The target was a sulfotransferase family protein from Synechococcales. The binding site was mostly helical and combined charged side chains with uncharged polar and hydrophobic ones. The binder was an antibody Fv, made of a heavy (VH) and a light (VL) variable domain. All structures and binding effects described here were computed, and none was measured.

Target sequence: MIHFAHIPKTGGTSVEKYILSTRITRHAFLDCSFATHRAQSPWNNSSPQHIDGASLRRLFPSNFFTDFFAILRDPINRFISAYLFQMDEPGSKLRQISVNEFIATYLEASFKRNGWCDNHFLPQKRFLHPEGNYKLFYLNSEGMKKVKAYLDELLEIPENFTQIPQVMQSDKQSSIDLKADLTSESINRLKIIYKEDYGIIKSLTHNEP

Starting design: VH: QVQLVQSGAEVKKPGASVKVSCKASGYTYSDIIIHWVRQAPGQGLEYMGWINLYRRYLNYAQKFQGRVTMTRDTSISTVYMEVRRLRSDDTAVYYCATLPPGLNVWGQGTLVTVSS VL: DIVMTQSPSSLSASVGDRVTITCRASQNIFNFFHWYQHEPGKAPKLLIYAVDKLKGGVTSRFSGSGSGTDFTLTISTLQPEDFATYYCLQSEYFPYTFGGGTKVDIK

Modelled complex:
């Protein structure tokens, strides 16, 4: 079993579509086939692909998986994408709370609520199996080329096979408008809340040739 | 600074409708949620629902579903709350408010009196 | 709907007294819990938000505590301006619901 930690809003749908477009004959993945918004599965309160690392460890030891990989994103841009996506959900609580209020008072507290908003606001580090050795990539054009190369080798896919599709972009104007609504205090607060993710991302840029 | 200014007091007969306005000013961003709360004489605070001033979101408490309509006019930064088929137990002070945390701004209140 | 059970419904106290007011939610509301002060003829005034965070400009005589379902407002040294009705509010679940109120009267 390969664990792709499908961190919300980091390009995971593109990766899943790429993998599905291959004829995978000898590898299995946790994927989006389970209903997400019921929040109560027999195993976890999130969709299978968005399971947090601690919950994943309770279900599977690390030696159940042969390989681990994940894609990381700039934490502020990921937050904006997650907030817009979750606000669009029918009955979303976010429609009745200002974004600056959510960041200041509720965002960090929500991390104790297993499966809340299908883990869309959880720090990216929390999606990693505690005992897993992850190959990590960054969401940009260069990082996605590396993801393709990794998958093509891992799954034995011919090099001339199709490209990873581009899917699921937030509306650009909505992202600009939301970014303009964030106060400098809220931006600083997000940097503190997601400081471990920034640490991991910084480590990628120093360690990559 | 944010202010909410409501329309003046109204006296209505049972079966009529009332439309209370709430004008927002002094804000610098487009994510403002206006809540409506009322207080009948000698009673506690009763939550009615909310409307977003600039986005297409609103919700009504179940008790008010079907009798209350919230609308907005973004050109004048104003929301409206209309109660139809008024009854004597709709006599109350009606407040518009932004609720915590962050902003906590209340309108001055609008007394609606329903007299037979 | 979330039922907010506020107690007592009223109390009499003297200037200088320590006053406590409690509010119980019918289910876990996390930190989406707030305290208001309401004087007749005025709009409600926020005192405490998110359980224990003092609203700017509110005197430190007011404090909040609690978690999950049980919450407390404390006035350490009651002053003449504190005679009012106090309401709790939950904002975790729609519709938002207020407690029944606690009227604090001068003894």
């Amino acid at each position: 079993m390969i664990h792709f930690a499908h961190i919300p809003k980091t390009g995971g749908t593109s990766v899943e579509k790429y993998i599905l477009s291959t004829r995978i004959t000898r590898h299995a993945f946790l994927d989006c086939s389970f209903a997400t918004h019921r929040a109560q599965s027999p195993w976890n309160n999130s969709s299978p692909q968005h399971i947090d690392g601690a919950s994943l460890r309770r279900l599977f030891p690390s030696n159940f998986f042969t390989d681990f990989f994940a894609i990381l994103r700039d934490p502020i841009n990921r937050f904006i994408s997650a907030y817009l996506f979750q606000m669009d959900e029918p009955g979303s609580k976010l429609r009745q709370i200002s974004v600056n209020e959510f960041i200041a008072t509720y965002l960090e507290a929500s991390f104790k609520r297993n499966g809340w908003c299908d883990n869309h606001f959880l720090p990216q580090k929390r999606f990693l199996h505690p005992e897993g050795n992850y190959k990590l990539f960054y969401l940009n054009s260069e990082g996605m080329k590396k993801v393709k190369a990794y998958l093509d080798e891992l799954l034995e896919i011919p090099e001339n096979f199709t490209q990873i599709p581009q899917v699921m972009q937030s509306d650009k104007q909505s992202s600009i408008d939301l970014k303009a609504d964030l106060t400098s205090e809220s931006i600083n607060r997000l940097k503190i809340i997601y400081k471990e993710d920034y640490g991991i991302i910084k480590s990628l840029t120093h360690n990559e040739p | 600074q944010v202010q909410l200014v409501q329309s003046g007091a109204e006296v209505k007969k049972p079966g009529a409708s009332v439309k209370v306005s709430c004008k927002a000013s002094g804000y610098t961003y487009s994510d403002i949620i206006i809540h409506w709360v009322r207080q009948a004489p000698g009673q506690g605070l009763e939550y009615m629902g909310w409307i977003n001033l600039y986005r297409r979101y609103l919700n009504y408490a179940q008790k008010f579903q079907g009798r209350v309509t919230m609308t907005r006019d973004t050109s004048i930064s104003t929301v409206y709350m209309e109660v139809r088929r008024l009854r004597s137990d709709d006599t109350a002070v009606y407040y518009c408010a932004t609720l915590p945390p962050g902003l906590n701004v209340w309108g001055q209140g609008t007394l609606v009196t329903v007299s037979s | 709907d979330i039922v907010m059970t506020q107690s007592p419904s009223s109390l009499s106290a003297s200037v200088g007294d320590r006053v406590t007011i409690t509010c119980r939610a019918s289910q876990n509301i996390f930190n989406f819990f707030h305290w208001y002060q309401h004087e007749p003829g005025k709009a409600p005034k926020l005192l405490i938000y998110a359980v224990d965070k003092l609203k700017g400009g509110v005197t430190s005589r007011f404090s909040g505590s609690g978690s999950g379902t049980d919450f407390t407002l404390t006035i350490s040294t009651l002053q003449p301006e504190d005679f009012a009705t106090y309401y709790c509010l939950q904002s975790e679940y729609f519709p938002y619901t207020f407690g029944g109120g606690t009227k604090v009267d001068i003894k």

Numbering runs sequentially along each chain rather than by an antibody scheme, and residues without a VH or VL label belong to the target. In the starting model, VH covered Met87, Arg95 to Ile97, Val99 and Asp181, and its CDR-H3 loop reached Glu101, Thr105 and Tyr106. VL lay against Lys93, Gln96, Thr105, Tyr106 and Arg113. Each step was compared with the reference, the best design up to that point, which was initially the starting design.

## Step 1: VH Asp31Phe and Ile33Leu

The variant with VH Asp31Phe and VH Ile33Leu, both in CDR-H1, lost predicted affinity and was not kept. In the reference, VH Asp31 hydrogen-bonded to the backbone of Val99, and VH Ile33 packed against Gln96 and Ile97. A phenylalanine side chain cannot form that bond, and leucine branches differently from isoleucine. Either change might have mattered, but the variant could not be placed reliably on the target.

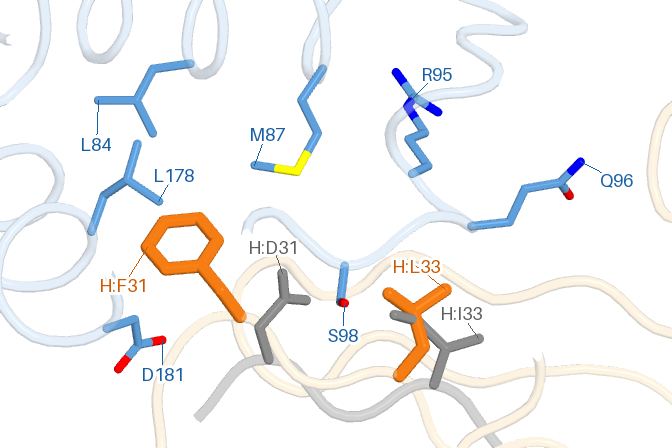
VH Asp31Phe and Ile33Leu near Gln96, Ser98 and Asp181, with old side chains in gray, new ones in orange and target residues in blue. Only one of the repeated predictions is pictured each time, with dashes for its possible hydrogen bonds; the text counts only contacts that most of the models share.

## Step 2: VH Tyr29Phe and VL Glu92Asn

Following VH Tyr29Phe and VL Glu92Asn, the modelled complex was far less stable, and the reference stood. VH Tyr29 had rested against Asp181. VL Glu92, in CDR-L3, had formed salt bridges with Lys93 and Arg113, plus a backbone hydrogen bond to Lys93. The replacements removed a hydroxyl and a negative charge, respectively. Loss of the charge was a plausible cause, although no dependable binding mode emerged to confirm it.

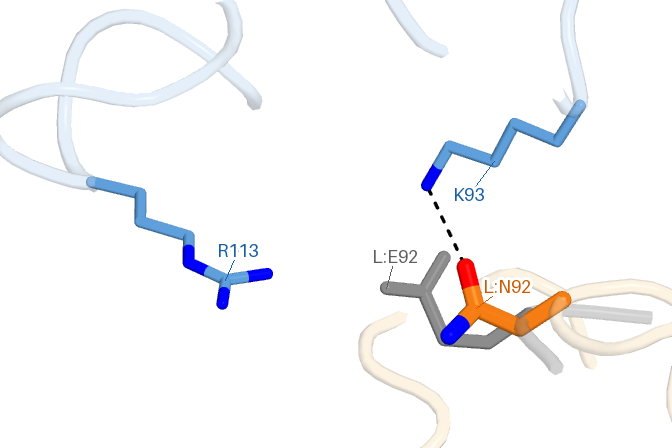
VL Glu92Asn beside Lys93 and Arg113.

## Step 3: VL Phe32Tyr and Glu92Phe

VL Phe32Tyr and VL Glu92Phe modified the binder next, and its predicted affinity fell sharply. VL Phe32, in CDR-L1, had packed against Lys93 and Tyr106, where an added hydroxyl might not have fitted. Phenylalanine at VL position 92 offered no counter-charge to Lys93 or Arg113. The new contacts remained uncertain, and both replacements were dropped.

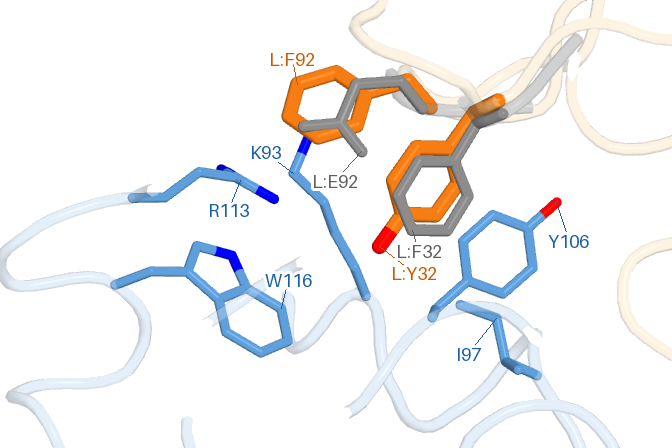
VL Phe32Tyr and Glu92Phe with Lys93, Tyr106 and Arg113.

## Step 4: VL Glu92Asn

The variant carrying only VL Glu92Asn lost predicted affinity and was rejected. The neutral amide merely grazed Lys93 and Arg113, and the salt bridges and backbone hydrogen bond disappeared. New hydrogen bonds from VH Tyr57 to Asp88 and from VL Tyr96 to the Gln96 backbone did not compensate. This isolated replacement suggested that the basic pair needed an acidic partner, consistent with steps 2 and 3. The larger loss in step 2 implied an added cost from VH Tyr29Phe in that combination.

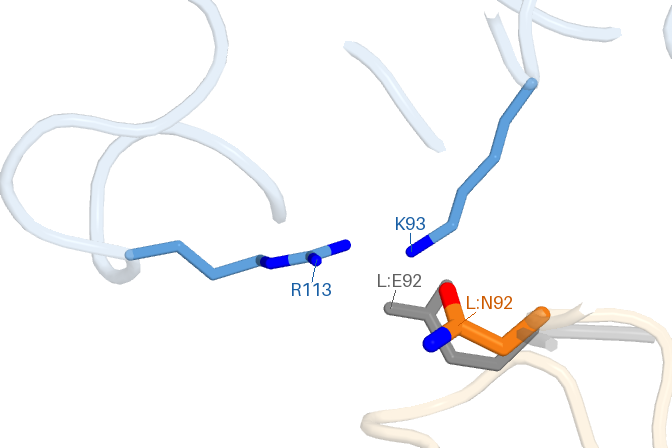
VL Glu92Asn with Lys93 and Arg113.

## Step 5: VH Asp31Lys and VL His34Ile

Following VH Asp31Lys and VL His34Ile, the complex was predicted to be less stable, and neither was retained. Lysine reversed the charge of the residue that had bonded to the Val99 backbone and could not accept a hydrogen bond as aspartate did. VL His34 had made only marginal contact with Tyr106. As in step 1, the lost aspartate was a possible cause, but the variant's position was unresolved.

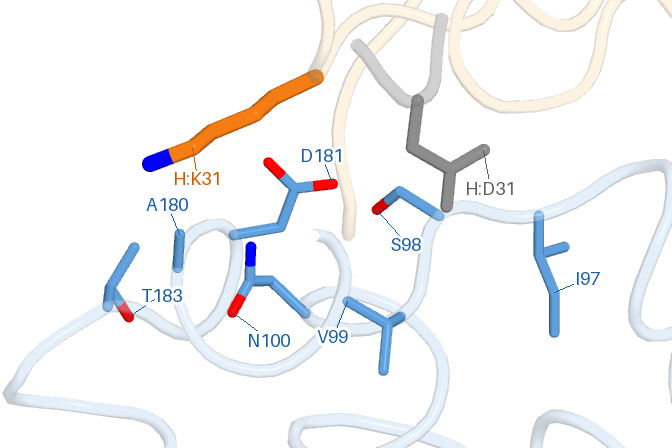
VH Asp31Lys near Ser98, Val99 and Asn100.

## Step 6: VH Ile33Ser and VL Tyr93Trp

With VH Ile33Ser and VL Tyr93Trp, the binder's computed affinity fell steeply, so the reference was unchanged. Serine removed most of the nonpolar surface that had met Gln96 and Ile97. Tryptophan enlarged a CDR-L3 residue that had only brushed Lys93. Lost packing or added bulk could have been responsible, and no reliable complex was obtained to distinguish them.

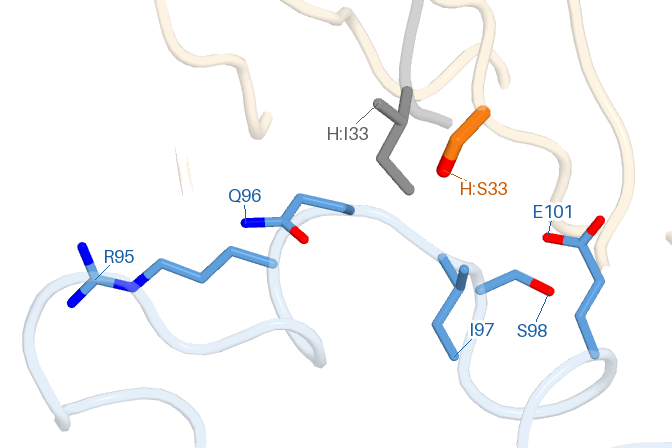
VH Ile33Ser beside Gln96 and Ile97.

## Step 7: VH Ile33Asp and VL Phe94Gln

The VH Ile33Asp and VL Phe94Gln variant lost predicted affinity and was discarded. Aspartate introduced a charge where isoleucine had packed against Gln96 and Ile97, and burying it would probably have been costly. VL Phe94 had contacted Gln96 only lightly. The variant's placement was again doubtful, so the effects could not be separated.

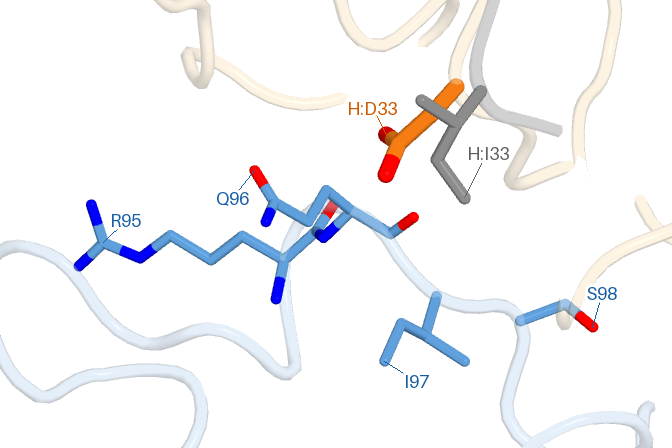
VH Ile33Asp near Gln96 and Ile97, with the variant laid onto the earlier design's pose.

## Step 8: VL Phe30Tyr and Tyr49Thr

Following VL Phe30Tyr and VL Tyr49Thr, the modelled complex was about equally stable, and the reference was kept. VL Tyr30 lay against Arg113 as phenylalanine had, consistent with either aromatic ring suiting the guanidinium group. The framework residue VL Tyr49 had skimmed Thr105, whereas threonine made no consistent contact. Packing of VL Asn31 against Tyr106 and VL Lys53 against Thr105 also lapsed, with little net effect.

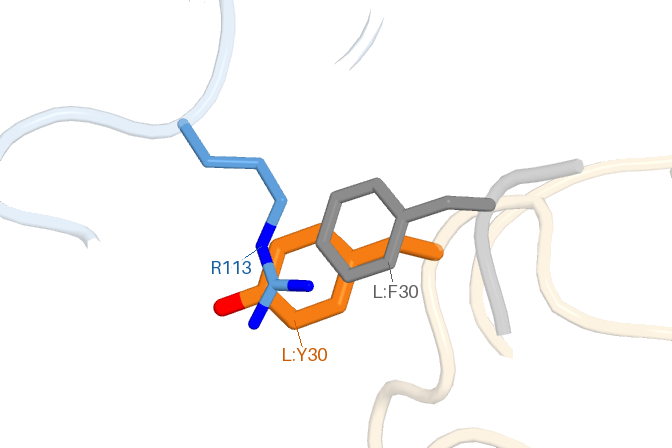
VL Phe30Tyr beside Arg113.

## Step 9: VH Arg55Met and VL Phe30Glu

VH Arg55Met and VL Phe30Glu together lowered predicted affinity greatly and were abandoned. VH Arg55, in CDR-H2, had packed against Met87 and formed a salt bridge with Asp181, and methionine could at best preserve the packing. Glutamate at VL position 30 might have paired with Arg113, but it removed the ring that had lain there. The model gave no trustworthy arrangement for either residue.

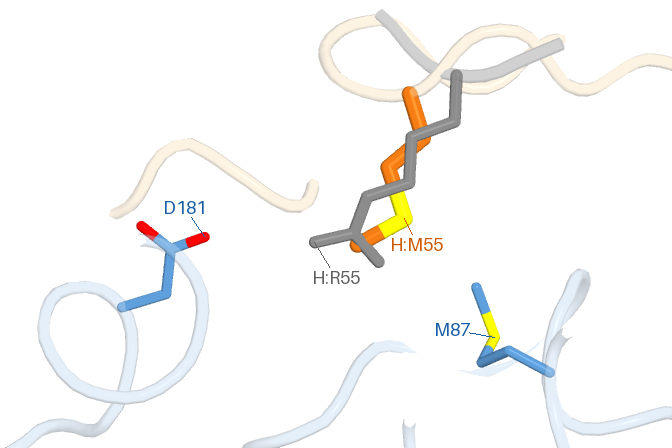
VH Arg55Met with Met87 and Asp181.

## Step 10: VH Gly102His

The VH Gly102His variant gained predicted affinity and became the reference. Glycine at this CDR-H3 position had been in slight contact with Glu101, and histidine lightly touched both Glu101 and Tyr106. VL Lys53 meanwhile lost its packing against Thr105. These small changes did not readily explain the gain, although a side chain may have restrained the loop or filled space at the interface edge.

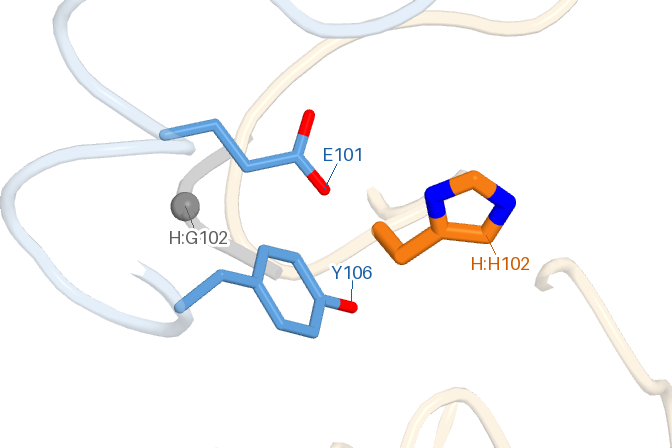
VH Gly102His near Glu101 and Tyr106, with the old binder laid onto the new pose.

## Step 11: VH Ile33Leu and Pro100Lys

Following VH Ile33Leu and VH Pro100Lys, the predicted complex was much less stable, and both were rejected. VH Ile33 had packed against Gln96 and Ile97, and in the new reference VH Pro100 packed against Glu101. Lysine offered a complementary charge but gave up proline's constraint on the CDR-H3 backbone. No convincing binding mode was found.

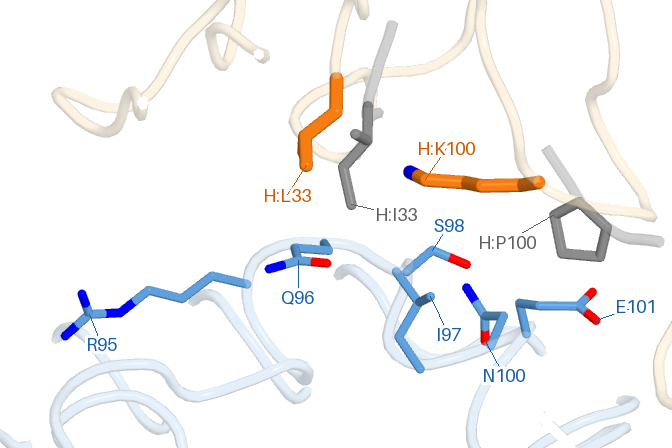
VH Ile33Leu and Pro100Lys with Gln96, Ile97 and Glu101.

## Step 12: VH Ser30Thr and VL Asn31Asp

With VH Ser30Thr and VL Asn31Asp, expected affinity dropped far below that of the reference, which stayed in place. VH Thr30 preserved serine's backbone and side-chain hydrogen bonds to Asp181. VL Asp31 lost asparagine's packing against Tyr106 and only grazed Ala109. The new charge on this uncharged patch was therefore the likelier cause, though it was not tested alone.

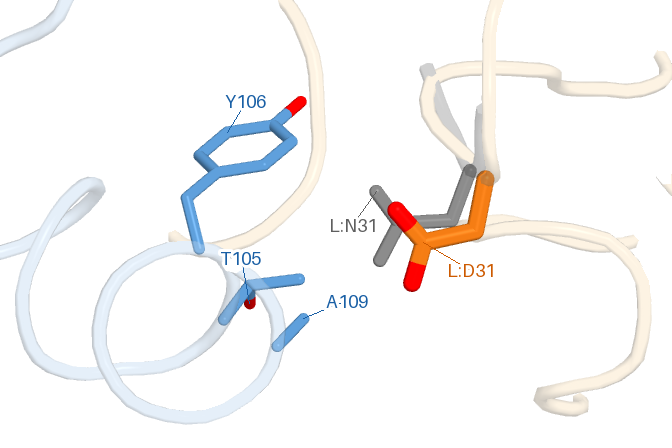
VL Asn31Asp near Thr105, Tyr106 and Ala109.

## Step 13: VH Pro100Lys

The variant with VH Pro100Lys alone lost much of its predicted affinity and was not kept. Proline had packed against Glu101, whereas the lysine variant could not be positioned with confidence. The loop's shape apparently mattered more than a possible salt bridge. This replacement could by itself have accounted for the loss in step 11.

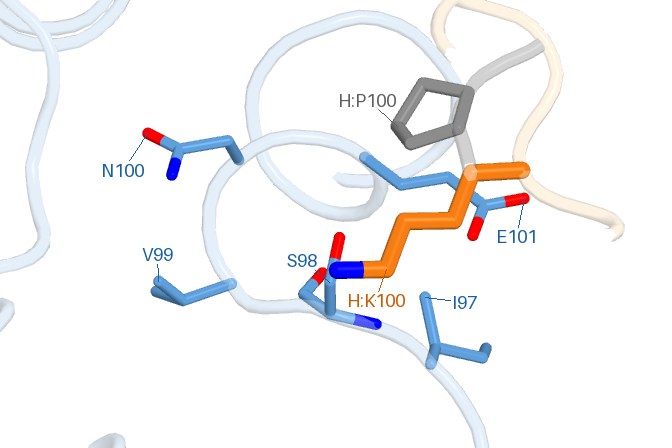
VH Pro100Lys near Asn100 and Glu101, with the variant laid onto the earlier design's pose.

## Step 14: VH Ser30Thr and Asn52His

Following VH Ser30Thr and VH Asn52His, the modelled complex was more stable, and the variant became the reference. VH Thr30 kept the side-chain hydrogen bond to Asp181 but lost the backbone one. In CDR-H2, VH Asn52 had scarcely reached Arg95, whereas histidine packed against it and hydrogen-bonded to its backbone. VH Arg56 also gained a salt bridge with Asp88, and VL Lys53 returned to Thr105. These contacts pointed to the histidine, but neither replacement was isolated.

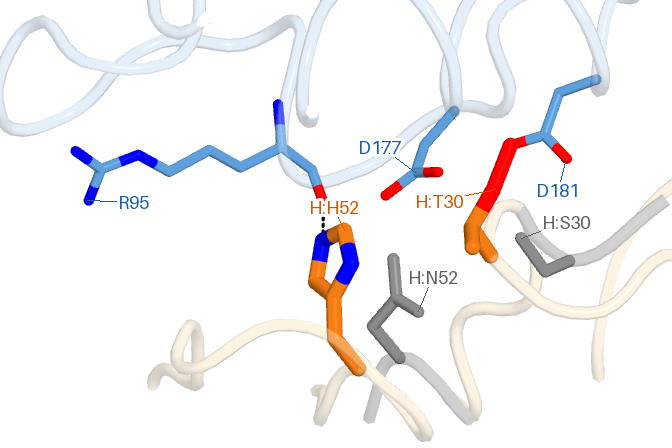
VH Ser30Thr and Asn52His with Arg95, Asp177 and Asp181.

## Final design and target preferences

The best design came from step 14 and carried VH Ser30Thr, Asn52His and Gly102His. Its interface was modelled with confidence, and its predicted binding was far better than that of the starting design.

Final design: VH: QVQLVQSGAEVKKPGASVKVSCKASGYTYTDIIIHWVRQAPGQGLEYMGWIHLYRRYLNYAQKFQGRVTMTRDTSISTVYMEVRRLRSDDTAVYYCATLPPHLNVWGQGTLVTVSS VL: DIVMTQSPSSLSASVGDRVTITCRASQNIFNFFHWYQHEPGKAPKLLIYAVDKLKGGVTSRFSGSGSGTDFTLTISTLQPEDFATYYCLQSEYFPYTFGGGTKVDIK

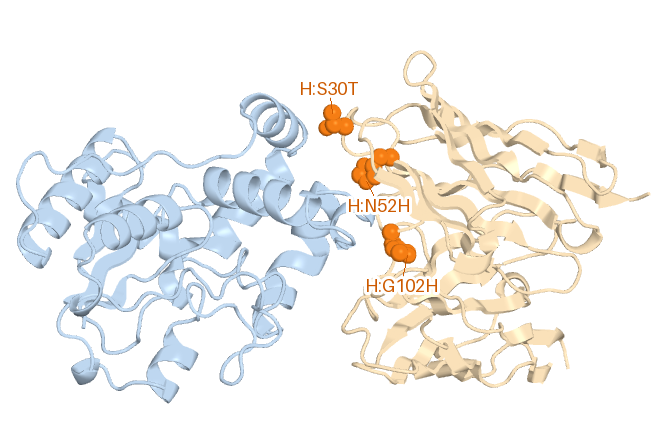
The whole final complex, with the target in pale blue, the binder in pale orange and side chains that differ from the start as orange spheres.

The predictions favored an acidic residue at VL 92 facing Lys93 and Arg113, proline at VH 100, and histidine over glycine at VH 102. Each of these preferences rested on a single-replacement comparison.

Paired replacements and modelled contacts gave more tentative guidance. Asp181 was matched by a hydroxyl at VH 30 and by VH Arg55, Asp88 by VH Arg56, and the Val99 backbone by VH Asp31. The Arg95 to Ile97 stretch was covered by VH Ile33 and the rings of VH Trp50, His52 and Tyr57 and VL Tyr96. Aromatic residues at VL 30 and 32 suited Arg113 and Tyr106, respectively.

The predictions argued against removing the VL Glu92 charge or putting lysine at VH 100, even with Glu101 nearby. Less directly, they disfavored replacing VH Asp31, Ile33 or Arg55, and placing an acidic residue at VL 31 beside Tyr106.